# A Nanobody Against a BON Domain-Containing Protein: What Improves the Fit?

The target is a BON domain-containing protein from Sphingobacteriaceae, and the binder is a nanobody, a single antibody domain.

Target sequence: MKYTTFRKPLSILLSSSLLFLISACGGPNDKDIQANVAKALQSNPALKGVTSNVKDGVVTLSGACQGEGCDSLAEQQVKKIDGVKSVKSQMSHEATTDLTLRTTVQSIVSRYDGVQADVAAGVVVLRGTIEKKQVEALMNELQALKPKKLDNQLAVK

Starting nanobody: QVQLQESGGGLVQAGGSLRLSCAASGTSVSSNTTGWYRQAPGKEREFVAAIWSDGTTLYADSVKGRFTISRDNAKNTVYLQMNSLKPEDTAVYYCAVGEGLGVLDEDFAYWGQGTQVTVSS

The two are predicted to dock like this:
Amino acid sequence: MKYTTFRKPLSILLSSSLLFLISACGGPNDKDIQANVAKALQSNPALKGVTSNVKDGVVTLSGACQGEGCDSLAEQQVKKIDGVKSVKSQMSHEATTDLTLRTTVQSIVSRYDGVQADVAAGVVVLRGTIEKKQVEALMNELQALKPKKLDNQLAVK
Amino acid sequence: QVQLQESGGGLVQAGGSLRLSCAASGTSVSSNTTGWYRQAPGKEREFVAAIWSDGTTLYADSVKGRFTISRDNAKNTVYLQMNSLKPEDTAVYYCAVGEGLGVLDEDFAYWGQGTQVTVSS
């Protein structure tokens, strides 16, 4: 008996090689880049709240994160991901600044009897009353924070 | 040398309006603090309104909602729009300029000559 009906899997291996070549064709697509970017952002607690969108290898970052320099950290982390050609930040510097600005403003105004403040979108809104002699100190402290706008609704008592 | 010239005062009936102007030379209103003050006969000079270089404003409680301070940087001029005038608004109105952020009389290095506002009942 010449040989059992052993079929060489060589054509199957060539088909597997062709399937492997198809599976390995090209680098990461936008969907793969999006997944890897999302994973990197989720793995870093400092970047909680950052979201991403990927188009043609360009990553657009959005949302807000806590802490000074967190927007720079996000860009640096994302630039390293395979397939990323560039990073555009649409993260609001105001959103990151809002939390820091609000904390600092509340600390400041707590020292001025009758003064209340709200902070949103880089705008500091002052309400209530203030004595003339306290105005210089308050304005120096608040202007040093360089808010987008100081909306002063105070009145001098 | 810095010079401030007020204008726009006069006689007006209660409920009326006036617009005061403070034209500055030798200093920039865009980079300094400008204030309006007033002095009625027999009274101390009192703060009315201020505008800072960043456009922030402040008012005395007695005028808030009736008076509006504004600035024209191209004309180097500060304005006080006075609406709903009352007899107690009768005073000489002064503009003043200072480099700091305070609104005490001593915080201002330069003062205008004043313009009379008289509100009749």
């Amino acid at each position: 008996m010449k040989y059992t009906t052993f079929r060489k899997p060589l054509s199957i291996l060539l088909s597997s090689s062709l399937l492997f070549l198809i599976s390995a064709c090209g680098g990461p697509n936008d969907k793969d880049i999006q997944a890897n970017v999302a994973k990197a952002l989720q793995s870093n607690p400092a970047l909680k709240g950052v979201t991403s969108n990927v188009k043609d290898g360009v990553v657009t970052l959005s949302g807000a994160c806590q802490g000074e320099g967190c927007d720079s950290l996000a860009e640096q982390q994302v630039k390293k991901i395979d397939g990323v050609k560039s990073v555009k930040s649409q993260m609001s510097h105001e959103a990151t600044t809002d939390l820091t600005l609000r904390t600092t403003v509340q600390s400041i105004v707590s020292r001025y009897d009758g003064v209340q403040a709200d902070v949103a979108a880089g705008v500091v809104v002052l309400r209530g009353t203030i004595e003339k002699k306290q105005v210089e100190a308050l304005m120096n402290e608040l202007q040093a924070l360089k808010p987008k706008k100081l909306d002063n609704q105070l009145a001098v008592k | 040398q810095v010079q401030l010239q007020e204008s726009g005062g006069g006689l007006v009936q209660a409920g009326g309006s006036l617009r005061l102007s403070c034209a500055a030379s030798g200093t920039s209103v865009s980079s300094n603090t400008t204030g309006w003050y007033r002095q009625a006969p027999g009274k101390e000079r009192e703060f009315v309104a201020a505008i800072w270089s960043d456009g922030t404003t402040l008012y005395a409680d007695s005028v808030k909602g009736r008076f509006t301070i504004s600035r024209d940087n191209a004309k180097n001029t500060v304005y006080l729009q006075m609406n709903s005038l009352k007899p107690e608004d009768t005073a000489v109105y002064y503009c003043a300029v200072g480099e700091g952020l305070g609104v005490l009389d001593e915080d201002f290095a330069y003062w205008g000559q004043g313009t009379q506002v008289t509100v009749s009942s």

Residues are numbered sequentially along each chain shown. Every structure and every binding effect described here is calculated by computer; none has been measured in a laboratory.

The site on the target combines a helical face, including K132, V135, E136, M139, N140 and Q143, with a strand and loop running from L150 to V156. It offers greasy patches at V135, M139 and V156, charges at K132, K133 and E136, and exposed backbone along the strand and loop.

In the starting model, the nanobody's CDR2 lies across both parts. Its W52 and L58 rest on greasy target residues, while T57 and Y59 make backbone hydrogen bonds to the target's N152 and V156. CDR3 covers the helices with L101, V103 and L104. Each round below makes one change to the best design so far.

## Round 1: L104I

L104 sits in the nanobody's CDR3. Does changing it to isoleucine improve binding to the target?

Result: No, binding is predicted to become much worse, so the starting design remains the best so far. L104 packs against the target's K132 and K133, where a greasy side chain can cover the long carbon portions of the lysines. With I104, the model no longer places the nanobody confidently. Leucine and isoleucine match in size and greasiness, so the likely difference is where the side chain branches.

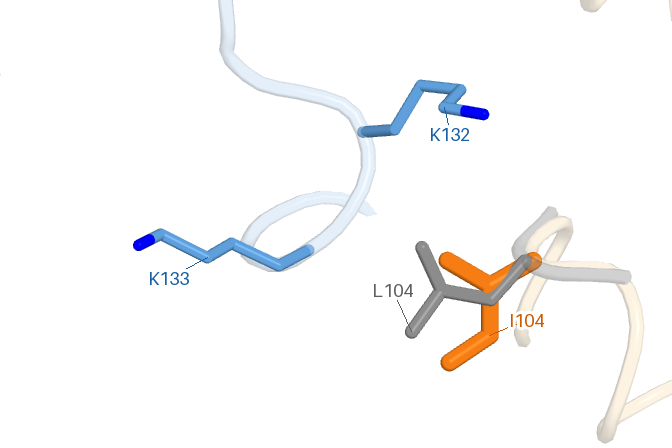
Close-up of L104I laid onto the earlier design's pose, with the old side chain gray, the new one orange, and the target's K132 and K133 blue. In every panel, a dashed line is a polar contact in that particular model; the description keeps to bonds found in a majority of the models.

## Round 2: L101N

L101 is another CDR3 residue of the nanobody. Is swapping it for asparagine bad news for binding?

Result: Yes, predicted binding suffers badly, and the starting design is kept. L101 packs on the target's E136, M139, N140 and Q143. The N101 version yields no trustworthy placement, so no replacement contacts can be read. Asparagine is smaller and polar, and probably gives up greasy cover, notably over M139.

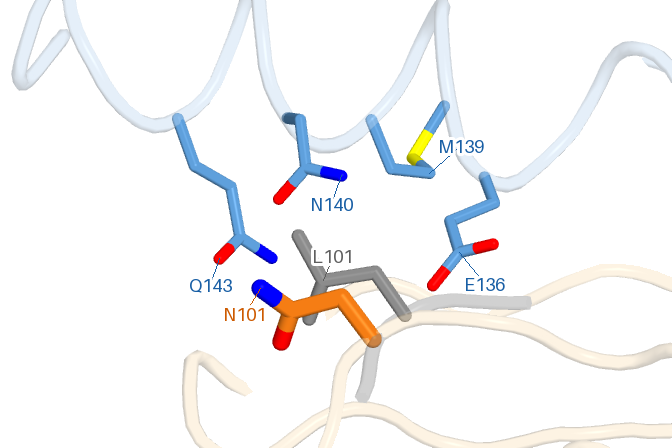
Close-up of L101N laid onto the earlier design's pose, with the target's E136, M139, N140 and Q143 drawn.

## Round 3: G100A

G100 comes just before L101 in the nanobody's CDR3. Which better describes the G100A variant: a stronger binder than the best design so far, or a weaker one?

Result: A weaker one, by a large predicted margin; the starting design stays in place. G100 makes only slight contact with the target's E136, and the model cannot settle on a pose for A100. So little contact doesn't explain so large a drop. One possibility is that the loop needs glycine's small size or flexibility here.

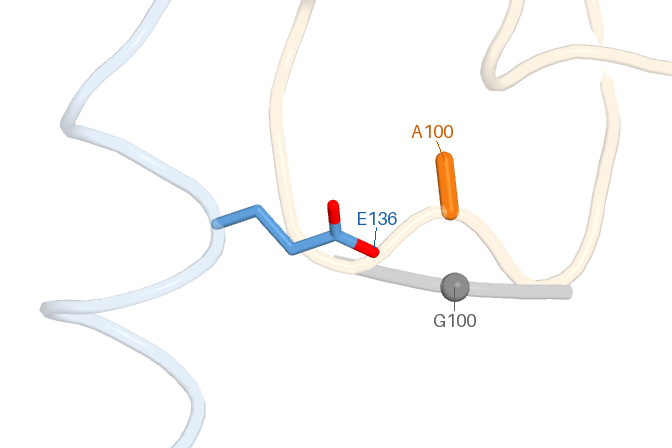
Close-up of G100A laid onto the earlier design's pose, with the target's E136 drawn.

## Round 4: L58F

L58 belongs to the nanobody's CDR2. Say what changing it to phenylalanine does to the interaction with the target.

Result: It is predicted to loosen the interaction severely, so L58 is retained. L58 packs among the target's V135, L154 and V156, a thoroughly greasy setting. F58 is greasy too, yet its placement is unreliable. The larger aromatic ring may simply not fit the space that leucine fills.

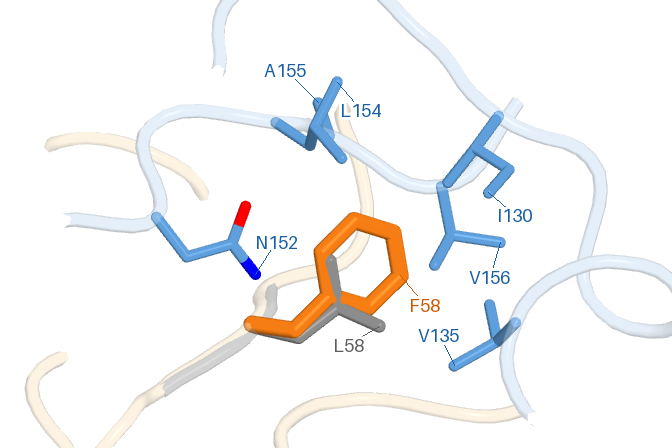
Close-up of L58F laid onto the earlier design's pose, with the target's I130, V135, N152, L154, A155 and V156 drawn.

## Round 5: V103F

V103 lies in the nanobody's CDR3. Does V103F improve binding to the target?

Result: No, the prediction is for much worse binding, and V103 stays. V103 packs on the target's K132 and V135. Once phenylalanine replaces it, the computed complex loses its confident arrangement. Both side chains are greasy, so the added bulk is the likelier problem.

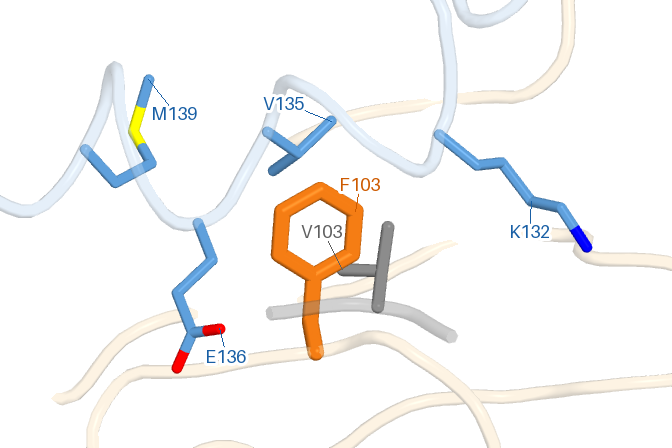
Close-up of V103F laid onto the earlier design's pose, with the target's K132, V135, E136 and M139 drawn.

## Round 6: W52I

W52 is a large aromatic residue in the nanobody's CDR2. Is replacing it with isoleucine bad news for binding?

Result: Yes, binding is expected to fall sharply, so W52 is kept. W52 packs on the target's V135 and M139, and with I52 no dependable pose emerges. Isoleucine remains greasy but is much smaller, and probably cannot cover the same surface.

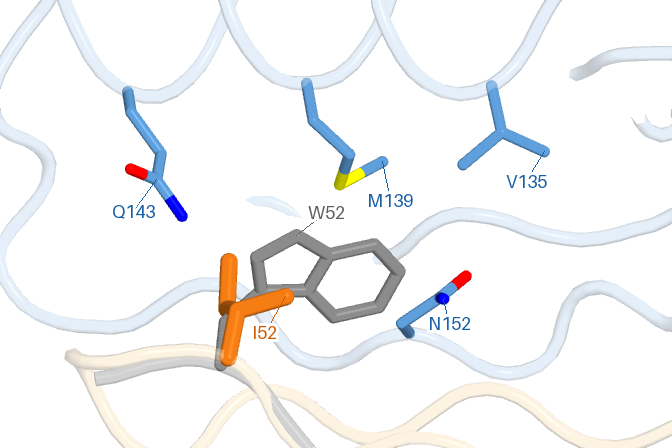
Close-up of W52I laid onto the earlier design's pose, with the target's V135, M139, Q143 and N152 drawn.

## Round 7: T56N

T56 sits in the nanobody's CDR2, near the target's strand. Which better describes the T56N variant: a stronger binder than the best design so far, or a weaker one?

Result: A stronger binder, by a clear predicted margin; T56N is carried forward. T56 packs on the target's L150 and N152. N56 still packs on N152, and its side chain also hydrogen-bonds to the backbone of both residues. Nearby, the nanobody's K64 gains a hydrogen bond to the backbone of the target's L154 but loses its packing on Q153. Asparagine's polar amide probably suits this exposed backbone.

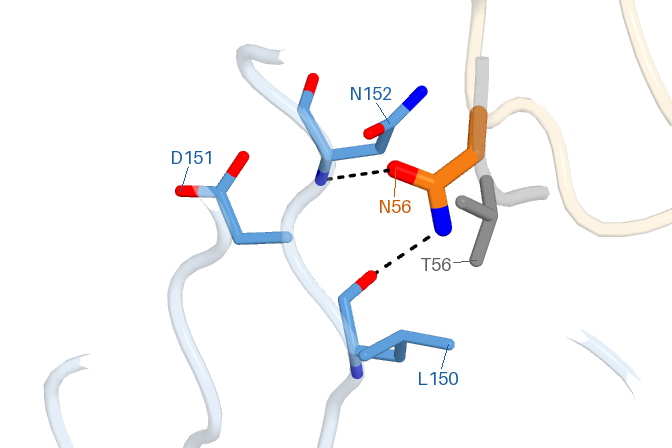
Close-up of T56N, with the target's L150, D151 and N152 drawn.

## Round 8: L101Y

This round returns to L101 in CDR3, now with N56 in place. Say what L101Y does to the interaction with the target.

Result: It is predicted to tighten the interaction greatly, and L101Y joins T56N in the best design so far. In the N56 design, L101 packs on the target's M139 and N140. Y101 keeps the packing on M139, exchanges N140 for Q143, and adds a hydrogen bond to Q143. Tyrosine plausibly works because it combines a broad ring with a polar hydroxyl, whereas asparagine, tried here earlier, lacks the ring.

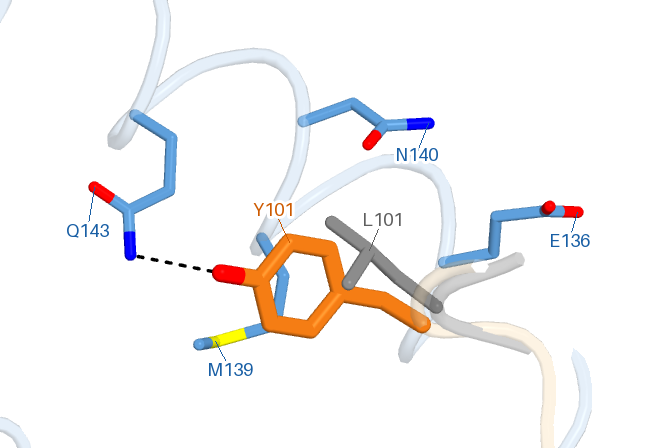
Close-up of L101Y, with the target's E136, M139, N140 and Q143 drawn.

## Round 9: W52H

W52 in CDR2 comes up again, this time against histidine. Does W52H improve binding to the target?

Result: No, it is predicted to make binding much worse, and W52 remains. W52 packs on the target's V135 and M139; H52 only grazes them. The nanobody's Y101 also loses its hydrogen bond to Q143. Histidine has a ring, but a smaller and more polar one. With the earlier isoleucine result, this suggests that neither a ring nor greasiness alone is enough.

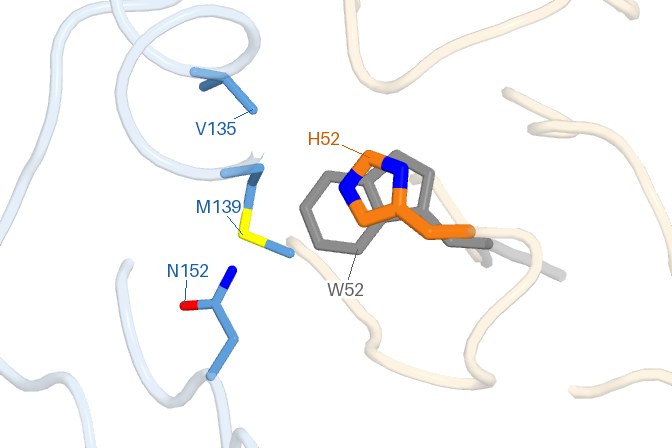
Close-up of W52H, with the target's V135, M139 and N152 drawn.

## Round 10: N56P

The nanobody's N56 is itself now put to the test. Is N56P bad news for binding?

Result: Yes, a large loss is predicted, so N56 stays. N56 hydrogen-bonds through its side chain to the backbone of the target's L150 and N152, and packs on N152. P56 leaves the model without a convincing pose. Proline's side chain has no polar group to replace those hydrogen bonds, which probably contributes.

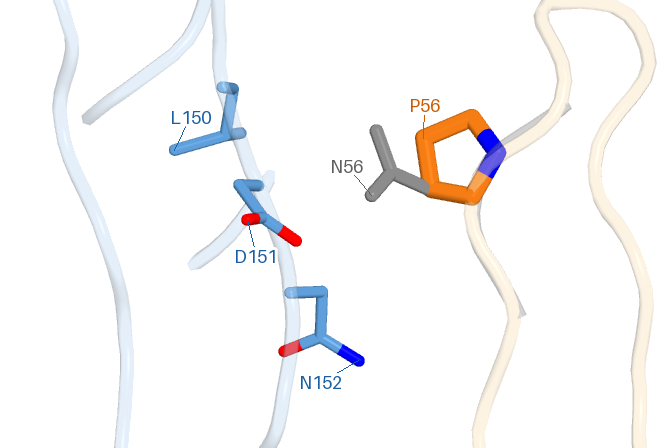
Close-up of N56P laid onto the earlier design's pose, with the target's L150, D151 and N152 drawn.

## Round 11: G102V

G102 sits between Y101 and V103 in the nanobody's CDR3. Which better describes the G102V variant: a stronger binder than the best design so far, or a weaker one?

Result: A weaker one, and by a wide predicted margin; G102 is kept. Both G102 and V102 have only a marginal touch on the target's E136, so the contacts do not explain the loss. Valine's extra bulk may disturb the loop itself, but that remains a guess.

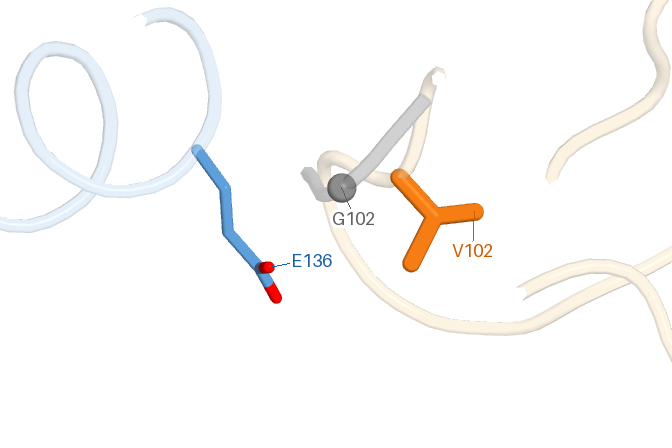
Close-up of G102V, with the target's E136 drawn.

## Round 12: Y59F

Y59 lies at the end of the nanobody's CDR2. Say what Y59F does to the interaction with the target.

Result: Nothing notable; predicted binding holds about level, and Y59 stays in the best design so far. Y59 and F59 both form a hydrogen bond with the target's V156, backbone to backbone. The change removes only a side-chain hydroxyl, which apparently matters little here.

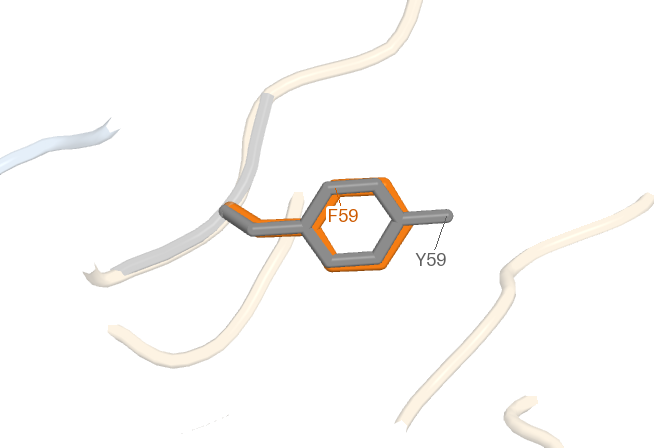
Close-up of Y59F, with no target residue close enough to be drawn.

## Round 13: L58Y

L58 in CDR2 now faces tyrosine. Does L58Y improve binding to the target?

Result: No, predicted binding drops steeply, and L58 is retained. L58 packs on the target's V135, L154 and V156, while Y58 gives no pose worth relying on. Tyrosine is bulky like phenylalanine and adds a polar hydroxyl. Since phenylalanine also failed to improve the prediction, size is a likely part of the difficulty.

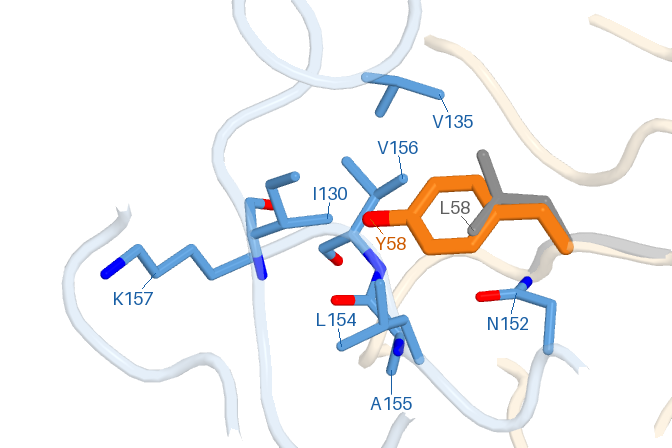
Close-up of L58Y laid onto the earlier design's pose, with the target's I130, V135, N152, L154, A155, V156 and K157 drawn.

## Round 14: N56D

Asparagine and aspartate are nearly the same size, but aspartate normally carries a negative charge. Is N56D, in the nanobody's CDR2, bad news for binding?

Result: Yes, binding is predicted to weaken greatly, so N56 remains. N56 provides side-chain hydrogen bonds to the backbone of the target's L150 and N152, plus packing on N152. With D56, the modelled interface is no longer confident. Because size barely changes, the loss of the neutral amide in favor of a charge is the likely reason.

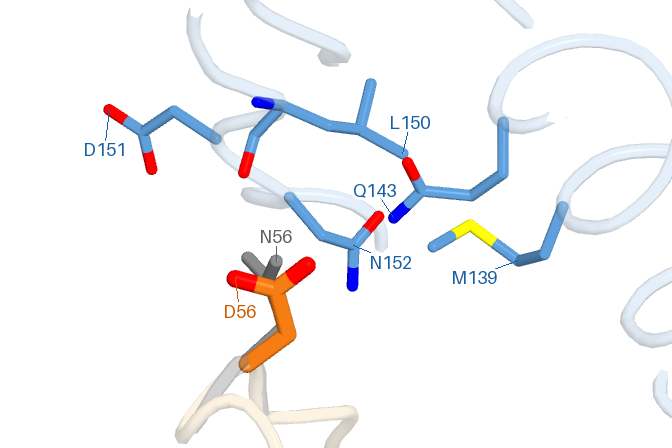
Close-up of N56D laid onto the earlier design's pose, with the target's M139, Q143, L150, D151 and N152 drawn.

## Round 15: L58P

Proline is the next replacement for the nanobody's L58. Which better describes the L58P variant: a stronger binder than the best design so far, or a weaker one?

Result: A weaker one, with a large predicted loss; L58 is kept. L58 packs on the target's V135, L154 and V156, but P58 makes only faint contact with N152 and V156. Elsewhere, the nanobody's F47 loses its packing on K132, and T57 loses its backbone hydrogen bond to N152. Y101 gains packing on E136, which evidently does not compensate. Proline probably offers too little greasy surface here.

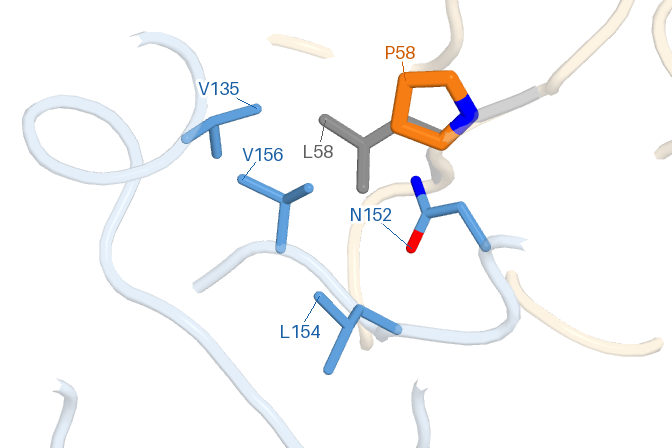
Close-up of L58P, with the target's V135, N152, L154 and V156 drawn.

## The Best Design

The overall best design carries two changes from the start, T56N and L101Y, and is predicted to bind far better than the starting nanobody.

Final nanobody: QVQLQESGGGLVQAGGSLRLSCAASGTSVSSNTTGWYRQAPGKEREFVAAIWSDGNTLYADSVKGRFTISRDNAKNTVYLQMNSLKPEDTAVYYCAVGEGYGVLDEDFAYWGQGTQVTVSS

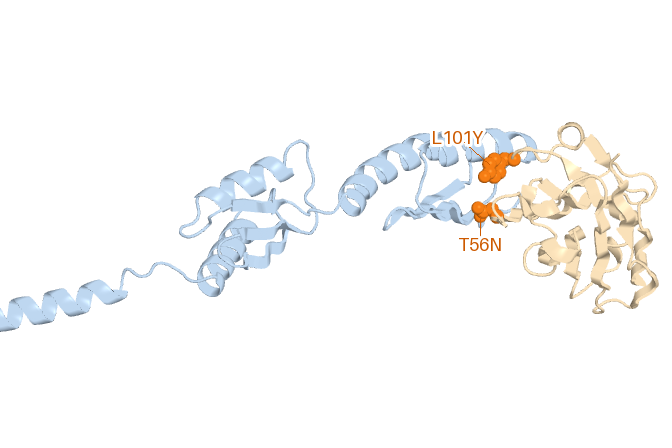
The whole final complex, with the target pale blue, the binder pale orange, and the side chains that differ from the start shown as orange spheres.

## What Does This Target Want From a Binder?

On the nanobody's CDR2, the predictions favor a broad, greasy aromatic at position 52 to cover the target's V135 and M139; isoleucine and histidine both fall short. Position 58 favors leucine among V135, L154 and V156, with phenylalanine, tyrosine and proline all much worse. Position 56 favors a neutral, polar asparagine that can reach the backbone of L150 and N152. Threonine is workable but weaker, while proline and aspartate are best avoided.

Position 59 is more forgiving: tyrosine and phenylalanine score as equals in the predictions, and both keep the backbone hydrogen bond to V156.

On CDR3, position 101 favors tyrosine, which packs on M139 and Q143 and hydrogen-bonds to Q143. Leucine is weaker and asparagine poor, though tyrosine was tried only with N56 already present. Valine at 103 and leucine at 104 are preferred over the single alternative tried at each, so bulkier or differently branched side chains there are a risk. The glycines at 100 and 102 also look worth keeping, although their contacts do not show why.

One question stays open. The nanobody's D107 sits near the target's E136, and like charges repel, but no change at D107 was tried.